# Recognizing a helical patch on bacterial thioredoxin

An exposed isoleucine projected from a helix of bacterial thioredoxin, offering a nonpolar foothold among charged neighbors. A 68-residue minibinder was modelled against this site. All structures and binding effects described here were computed, and none was measured.

Target sequence: MIAICLNCNRLNNIPKNKLKNKPNCGNCKNPIYSGQPINVSGIQLTRAIEKTDELLVVDFWATWCGPCKTFAPTFKQVTTQLEPKARFIKIETEKEQVISTKHNIRSIPTLAIFKDGKEIERISGSLSAPDFINWVNQYT

Starting binder: QRRRRLSRRERRALARAMRRLGVTLAELATGAAGSRATQRMLRYIRRRFRLPSLVAAFDVLYDFYFPD

In silico complex, binder last:
């Protein structure tokens, strides 16, 4: 499993049987999986999509978006439950306008799943925790 | 599609622009510079390289950070 360190952006090769052992980055020594979703830059998102083997689950959101904020606890809950089977990251669209345009984000919240360098599915809006878990698990 | 790699001269020009704007490469790559600084850098890249869009400028910035 090739995974990105979101602290130093180094790629790490983690044996699949060691994913649950709280692996640290070989370069900066910070944990690869924080147990919580992390807001990332467009550069970090692009690197994760293009150069990792991770199943990436992305929440595109903004501070002015009430439904986005209502969904945030559910996104966090599912992150805690499904990591490291999938990786959960957030893009704050006001701070990352260009990458949001590149991914054709026209409404928020938008949930998107990436694997093997490409988007495999998206949903405009939010999901209940059970439905979100079931959706992500279609690809785990 | 892969973007063409930046020349040494182009990379130096970008580095000078970052110093002029008061941002570091690490700050841009992690989003720590803030959205205003990132947008200024992308607008500079678009103009400097005569690119058709800010999305194209983003691809240049990405290649600058990850020159592999």

That isoleucine, Ile43, met Phe58, Leu61 and Tyr62 of the binder's fourth helix and Phe66 of the following loop. Nearby, the target's Val98 provided more nonpolar surface, while its Arg47 and Lys102 formed salt bridges with the binder. Each variant was made from, and compared with, the current lead, meaning the best binder so far.

## The fourth helix and its supporting helices

The first variant combined Phe58Glu and Tyr65Leu in the fourth helix. Phe58 had lain against the target's Gly42, Ile43, Thr46, Val98 and Ile99, whereas Tyr65 had only grazed its Asn9 and Ile43. The pair was predicted to be advantageous and became the current lead. Leu65 settled against Ile43, and binder Thr30 reached target Gln44. Glu58 retained Ile43 and Val98 but sat near the like-charged target Glu96, and binder Ser35 and Leu42 lost their contacts. Better packing by leucine may have outweighed these costs, although neither substitution was tested alone.

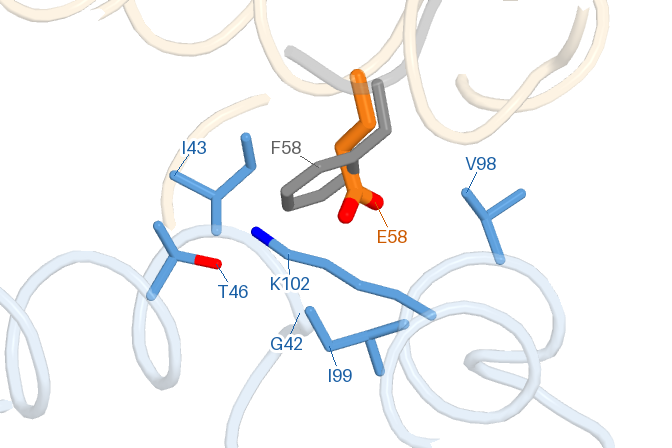
Phe58Glu is shown with the old side chain gray, the new one orange, and target Gly42, Ile43, Thr46, Val98, Ile99 and Lys102 blue. Throughout, dashed lines are the polar contacts of just the one model drawn; the text goes by what most predictions agree on, which may be fewer bonds.

Arg46Lys changed a third-helix residue that had no lasting contact with the target. It was predicted to be tolerated, and the current lead stood. Lysine found no partner either and preserved the charge, which probably explained the lack of effect.

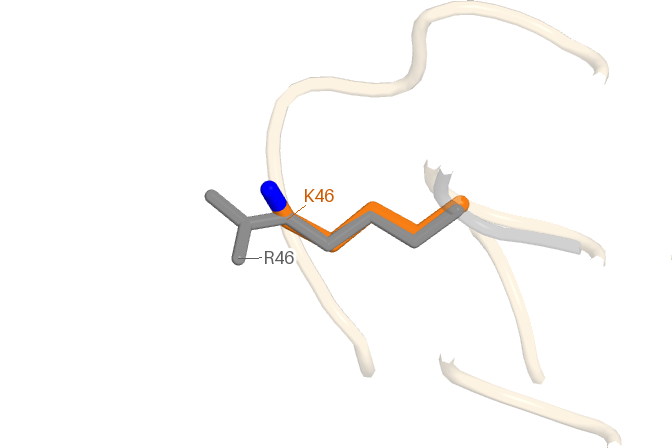
Arg46Lys is shown, with no target residue near enough to draw.

Leu65Lys replaced the leucine now resting on target Ile43. The predicted loss was large, and leucine was kept. The model could no longer place the binder reliably, suggesting that a charged side chain was poorly suited to covering the isoleucine.

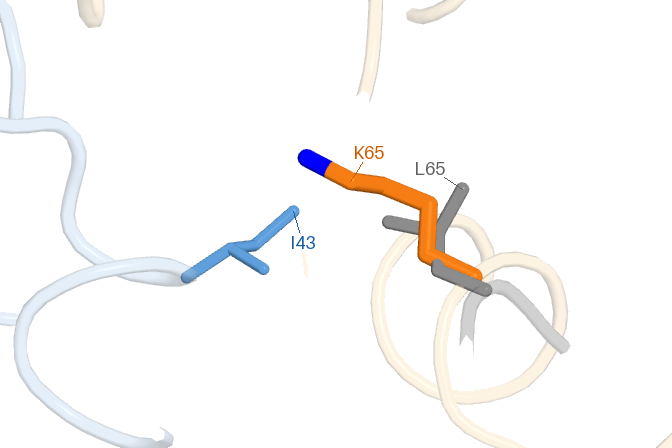
Leu65Lys appears beside target Ile43.

In the first helix, Ala17Glu altered a residue with no stable target contact. The modelled interaction got stronger, and the substitution was carried forward. Glu17 did not engage the target either, so contacts did not explain the gain. An acid may have steadied this arginine-rich helix.

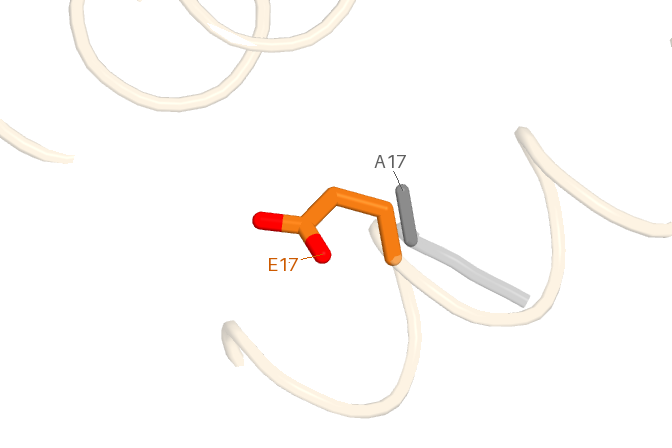
Ala17Glu is shown without target residues, none being close.

## The loops and the second helix

Gly31Arg and Phe66Glu changed two binder loops together. Gly31 had brushed target Ser41, while Phe66 had nestled against target Asn9, Ile43 and Arg47. This variant was far less likely to bind, by the model, and was discarded. No dependable binding arrangement emerged. Losing the aromatic ring was a plausible cause, but replacing a flexible glycine could also have contributed.

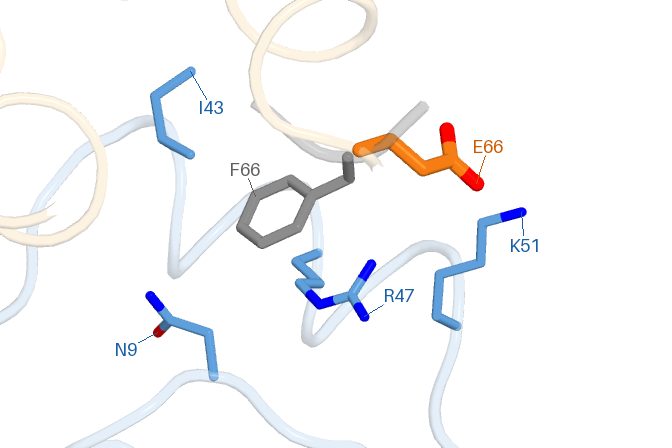
Phe66Glu is overlaid on the earlier design's pose, with target Asn9, Ile43, Arg47 and Lys51.

Leu25Glu placed an acid in the second helix, where leucine had made no persistent target contact. A predicted gain followed, and this variant became the current lead. Glu25 acquired no contact that would account for it. As at position 17, tempering the binder's considerable positive charge may have helped.

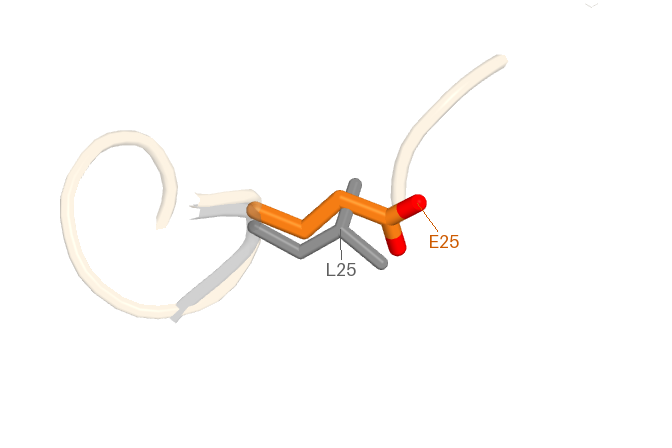
Leu25Glu is shown, with the target too distant to draw.

## The surface facing Ile43 and Val98

Asp59Trp and Phe66Gln came together. Asp59, in the fourth helix, had formed a salt bridge with target Lys102, and Phe66 had covered target Asn9, Ile43 and Arg47. The combination was predicted to be severely damaging and was dropped. The binder's position became uncertain, perhaps through loss of the charge pair, the ring or both.

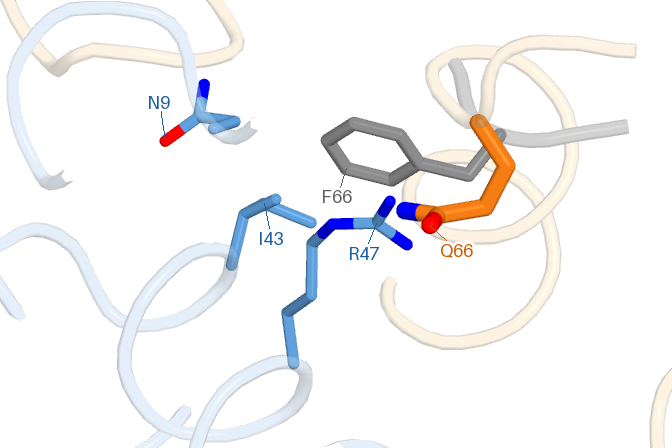
Phe66Gln is superimposed on the earlier design's pose beside target Asn9, Ile43 and Arg47.

Glu58Asp shortened the fourth-helix side chain that touched target Ile43 and Val98 near Glu96. The modelled interaction got weaker, so glutamate stayed. Asp58 reached only Val98, and binder Thr30 parted from target Gln44. Because the charge was unchanged, reach probably mattered, with glutamate's extra methylene helping to span the nonpolar patch.

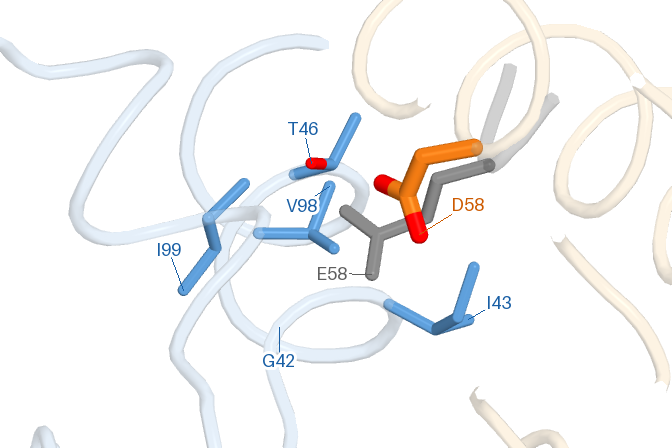
Glu58Asp appears among target Gly42, Ile43, Thr46, Val98 and Ile99.

Phe66Arg changed only the loop residue lying against target Asn9, Ile43 and Arg47. It brought a large predicted loss and was not retained. The model found no convincing complex, showing that a substitution here could disrupt the prediction by itself. Arginine probably fitted the nonpolar surface poorly and may have been repelled by Arg47.

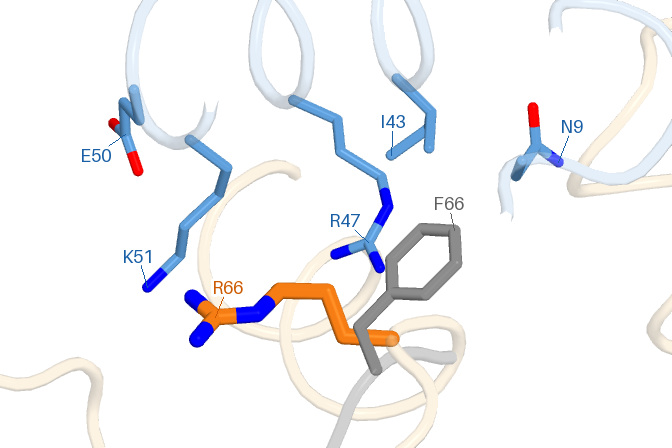
Phe66Arg is laid onto the earlier design's pose, with target Asn9, Ile43, Arg47, Glu50 and Lys51.

## Around the perimeter of the patch

Gln1Lys and Arg3Lys altered the binder's amino-terminal loop. Gln1 had lacked a regular partner, while Arg3 had formed a salt bridge with target Glu50. The modelled interaction was essentially unchanged, and neither was adopted. Lys3 lost the bridge and Lys1 merely skimmed Glu50, suggesting that this charge pair contributed little.

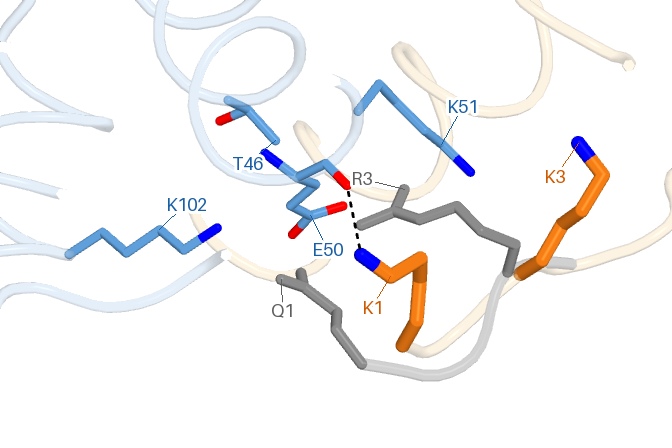
Gln1Lys and Arg3Lys appear with target Thr46, Glu50, Lys51 and Lys102.

Leu42Phe enlarged a third-helix residue that, in the current lead, again touched target Val98. The variant was less likely to bind, by the model, and was set aside. Phe42 still met Val98, and binder Ser35 gained packing against target Lys95, so the contacts offered no clear reason for the loss.

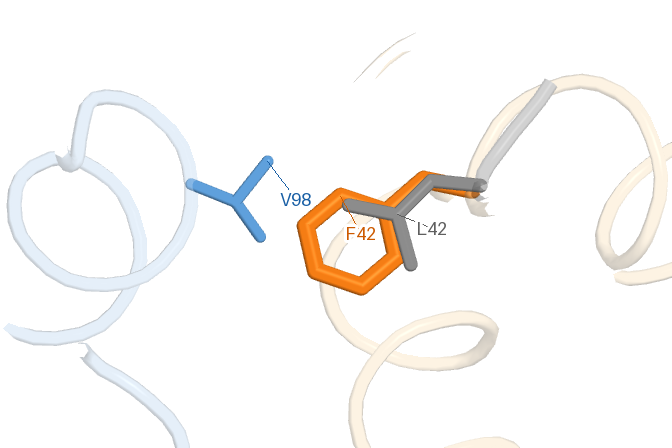
Leu42Phe is shown next to target Val98.

Ala29Gly removed the methyl group from a second-helix residue whose backbone hydrogen-bonded to target Ser41. It was predicted to be tolerated but was not carried forward. Gly29 kept that bond and added a backbone bond to target Asn9, while binder Thr30 lost target Gln44. These changes may have offset each other.

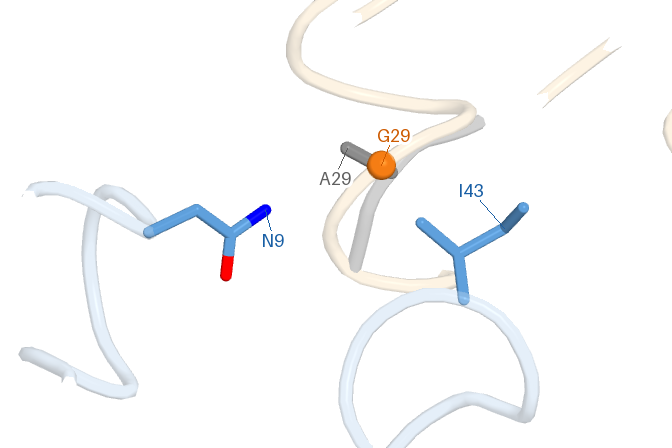
Ala29Gly appears with target Asn9 and Ile43.

Phe66His exchanged the ring resting on target Asn9, Ile43 and Arg47 for a smaller, more polar one. The modelled interaction got much weaker, and phenylalanine remained. No reliable placement survived. Aromatic character alone was apparently insufficient, and together the replacements at this position pointed to a need for nonpolar bulk.

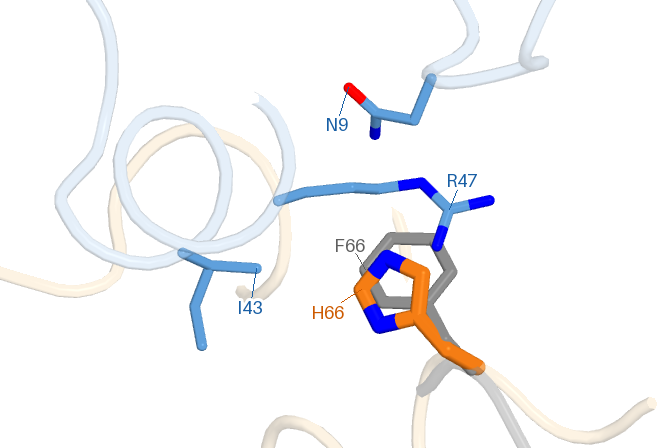
Phe66His is overlaid on the earlier design's pose near target Asn9, Ile43 and Arg47.

Arg3Tyr was paired with Ser35Asp. Arg3 had bridged to target Glu50, and Ser35, in the third helix, had hydrogen-bonded to the backbone of target Lys95. The pair was predicted to be damaging and was rejected. Tyr3 held no contact, and Asp35 only grazed Lys95. Target Val98 also lost binder Leu42 while gaining binder Val55. An acid near target Glu94 may have been unfavorable, but the two substitutions' effects could not be separated.

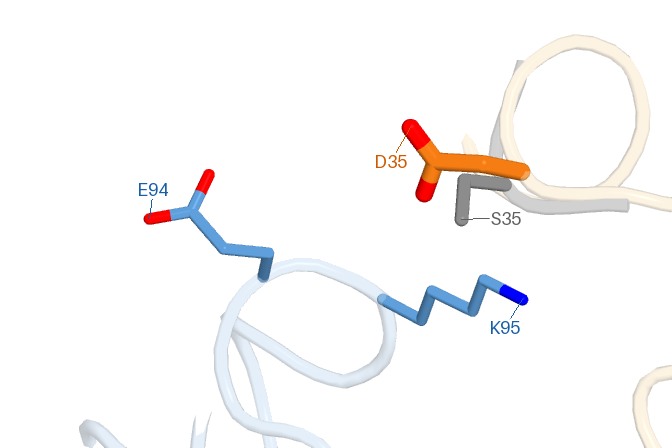
Ser35Asp is shown beside target Glu94 and Lys95.

Ser35Ala removed just the hydroxyl that bonded to the backbone of target Lys95. There was no appreciable predicted gain or loss, and serine stayed. Alanine scarcely reached Lys95, implying that the hydrogen bond was dispensable.

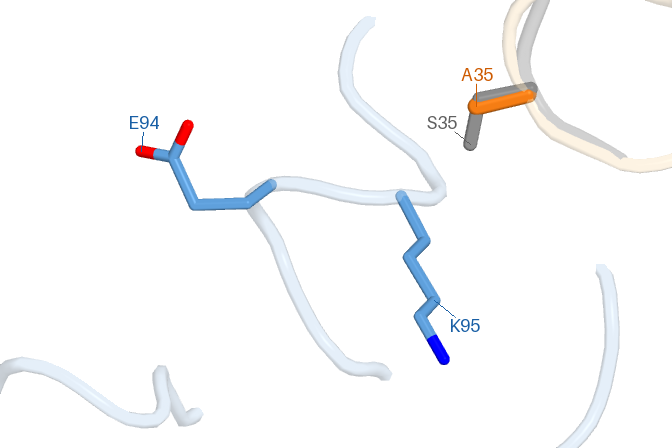
Ser35Ala appears alongside target Glu94 and Lys95.

Ala29Ile added bulk where the binder's backbone bonded to target Ser41. The variant was about as likely to bind, by the model, leaving the current lead in place. Ile29 preserved the bond and leaned on target Asn9, while binder Thr30 lost target Gln44. Reliance on the backbone probably explained why both glycine and isoleucine were accommodated.

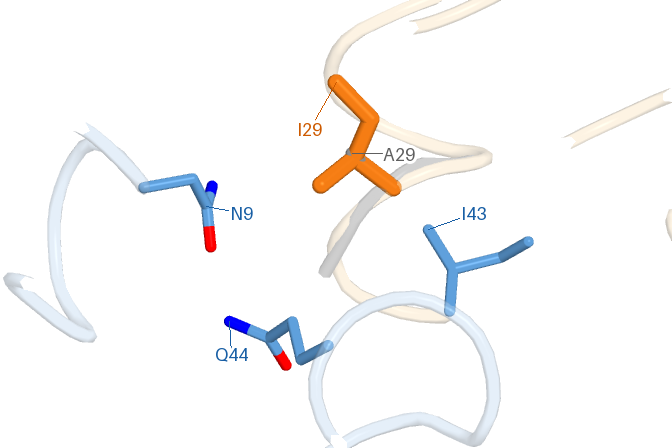
Ala29Ile is shown with target Asn9, Ile43 and Gln44.

## The third helix and the following loop

Leu42Tyr introduced a phenol where leucine had touched target Val98. It was predicted to be tolerated, without displacing the current lead. Tyr42 kept Val98 and binder Ser35 packed against target Lys95, but binder Glu58 lost target Ile43. These contacts did not reveal why tyrosine fared better than phenylalanine.

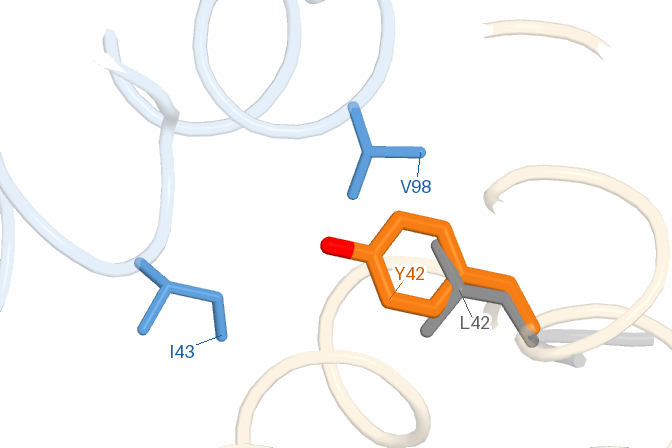
Leu42Tyr appears with target Ile43 and Val98.

Leu51Val shortened a binder loop residue that had no consistent target contact. The modelled interaction stayed much the same, and leucine was retained. Valine likewise made no contact, as expected for a position outside the interface.

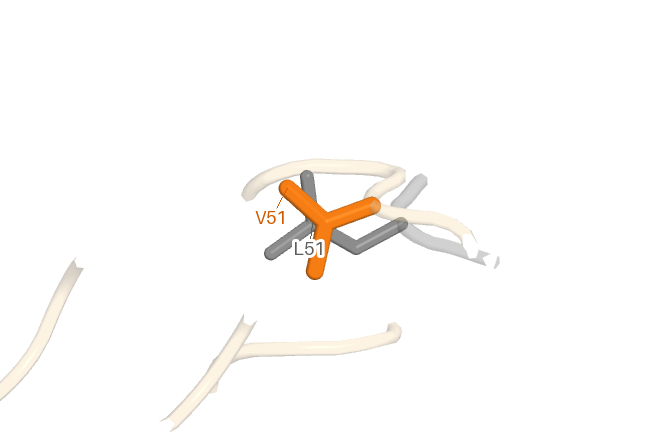
Leu51Val is shown, with no target residue within drawing range.

## The interface as a whole

The best design overall carried Ala17Glu, Leu25Glu, Phe58Glu and Tyr65Leu. It represented a large predicted gain over the start, with a confidently modelled interface.

Final binder: QRRRRLSRRERRALAREMRRLGVTEAELATGAAGSRATQRMLRYIRRRFRLPSLVAAEDVLYDFLFPD

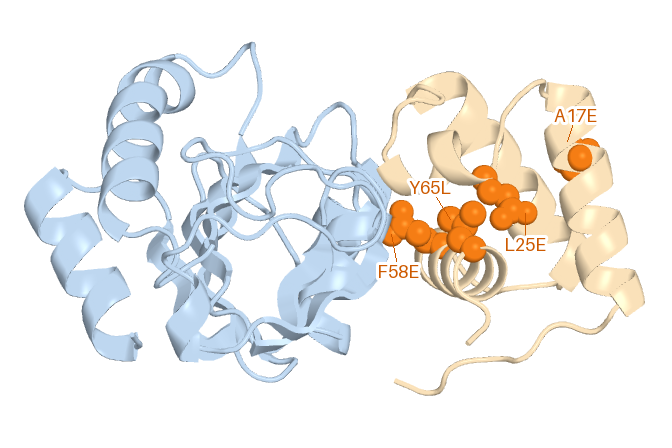
The final complex is shown with the target pale blue, the binder pale orange, and side chains differing from the start as orange spheres.

The predictions favored nonpolar cover for target Ile43, supplied by binder Leu61, Tyr62, Leu65 and Phe66, with Tyr62 also hydrogen-bonding to target Arg47. The clearest things to avoid were lysine at binder position 65 and polar or charged replacements for Phe66. Position 58 favored glutamate over the shorter aspartate, apparently to reach both Ile43 and Val98 on the target.

Around this center, binder Leu42 and Leu54 met target Val98, and binder Val55 and Asp59 engaged target Lys102. Of these, only position 42 was varied alone, accepting tyrosine but not phenylalanine. Binder positions 3, 29 and 35 allowed some latitude, although Tyr3 combined with Asp35 was disfavored. Away from the contact surface, the predictions favored glutamate at positions 17 and 25 of this strongly basic binder.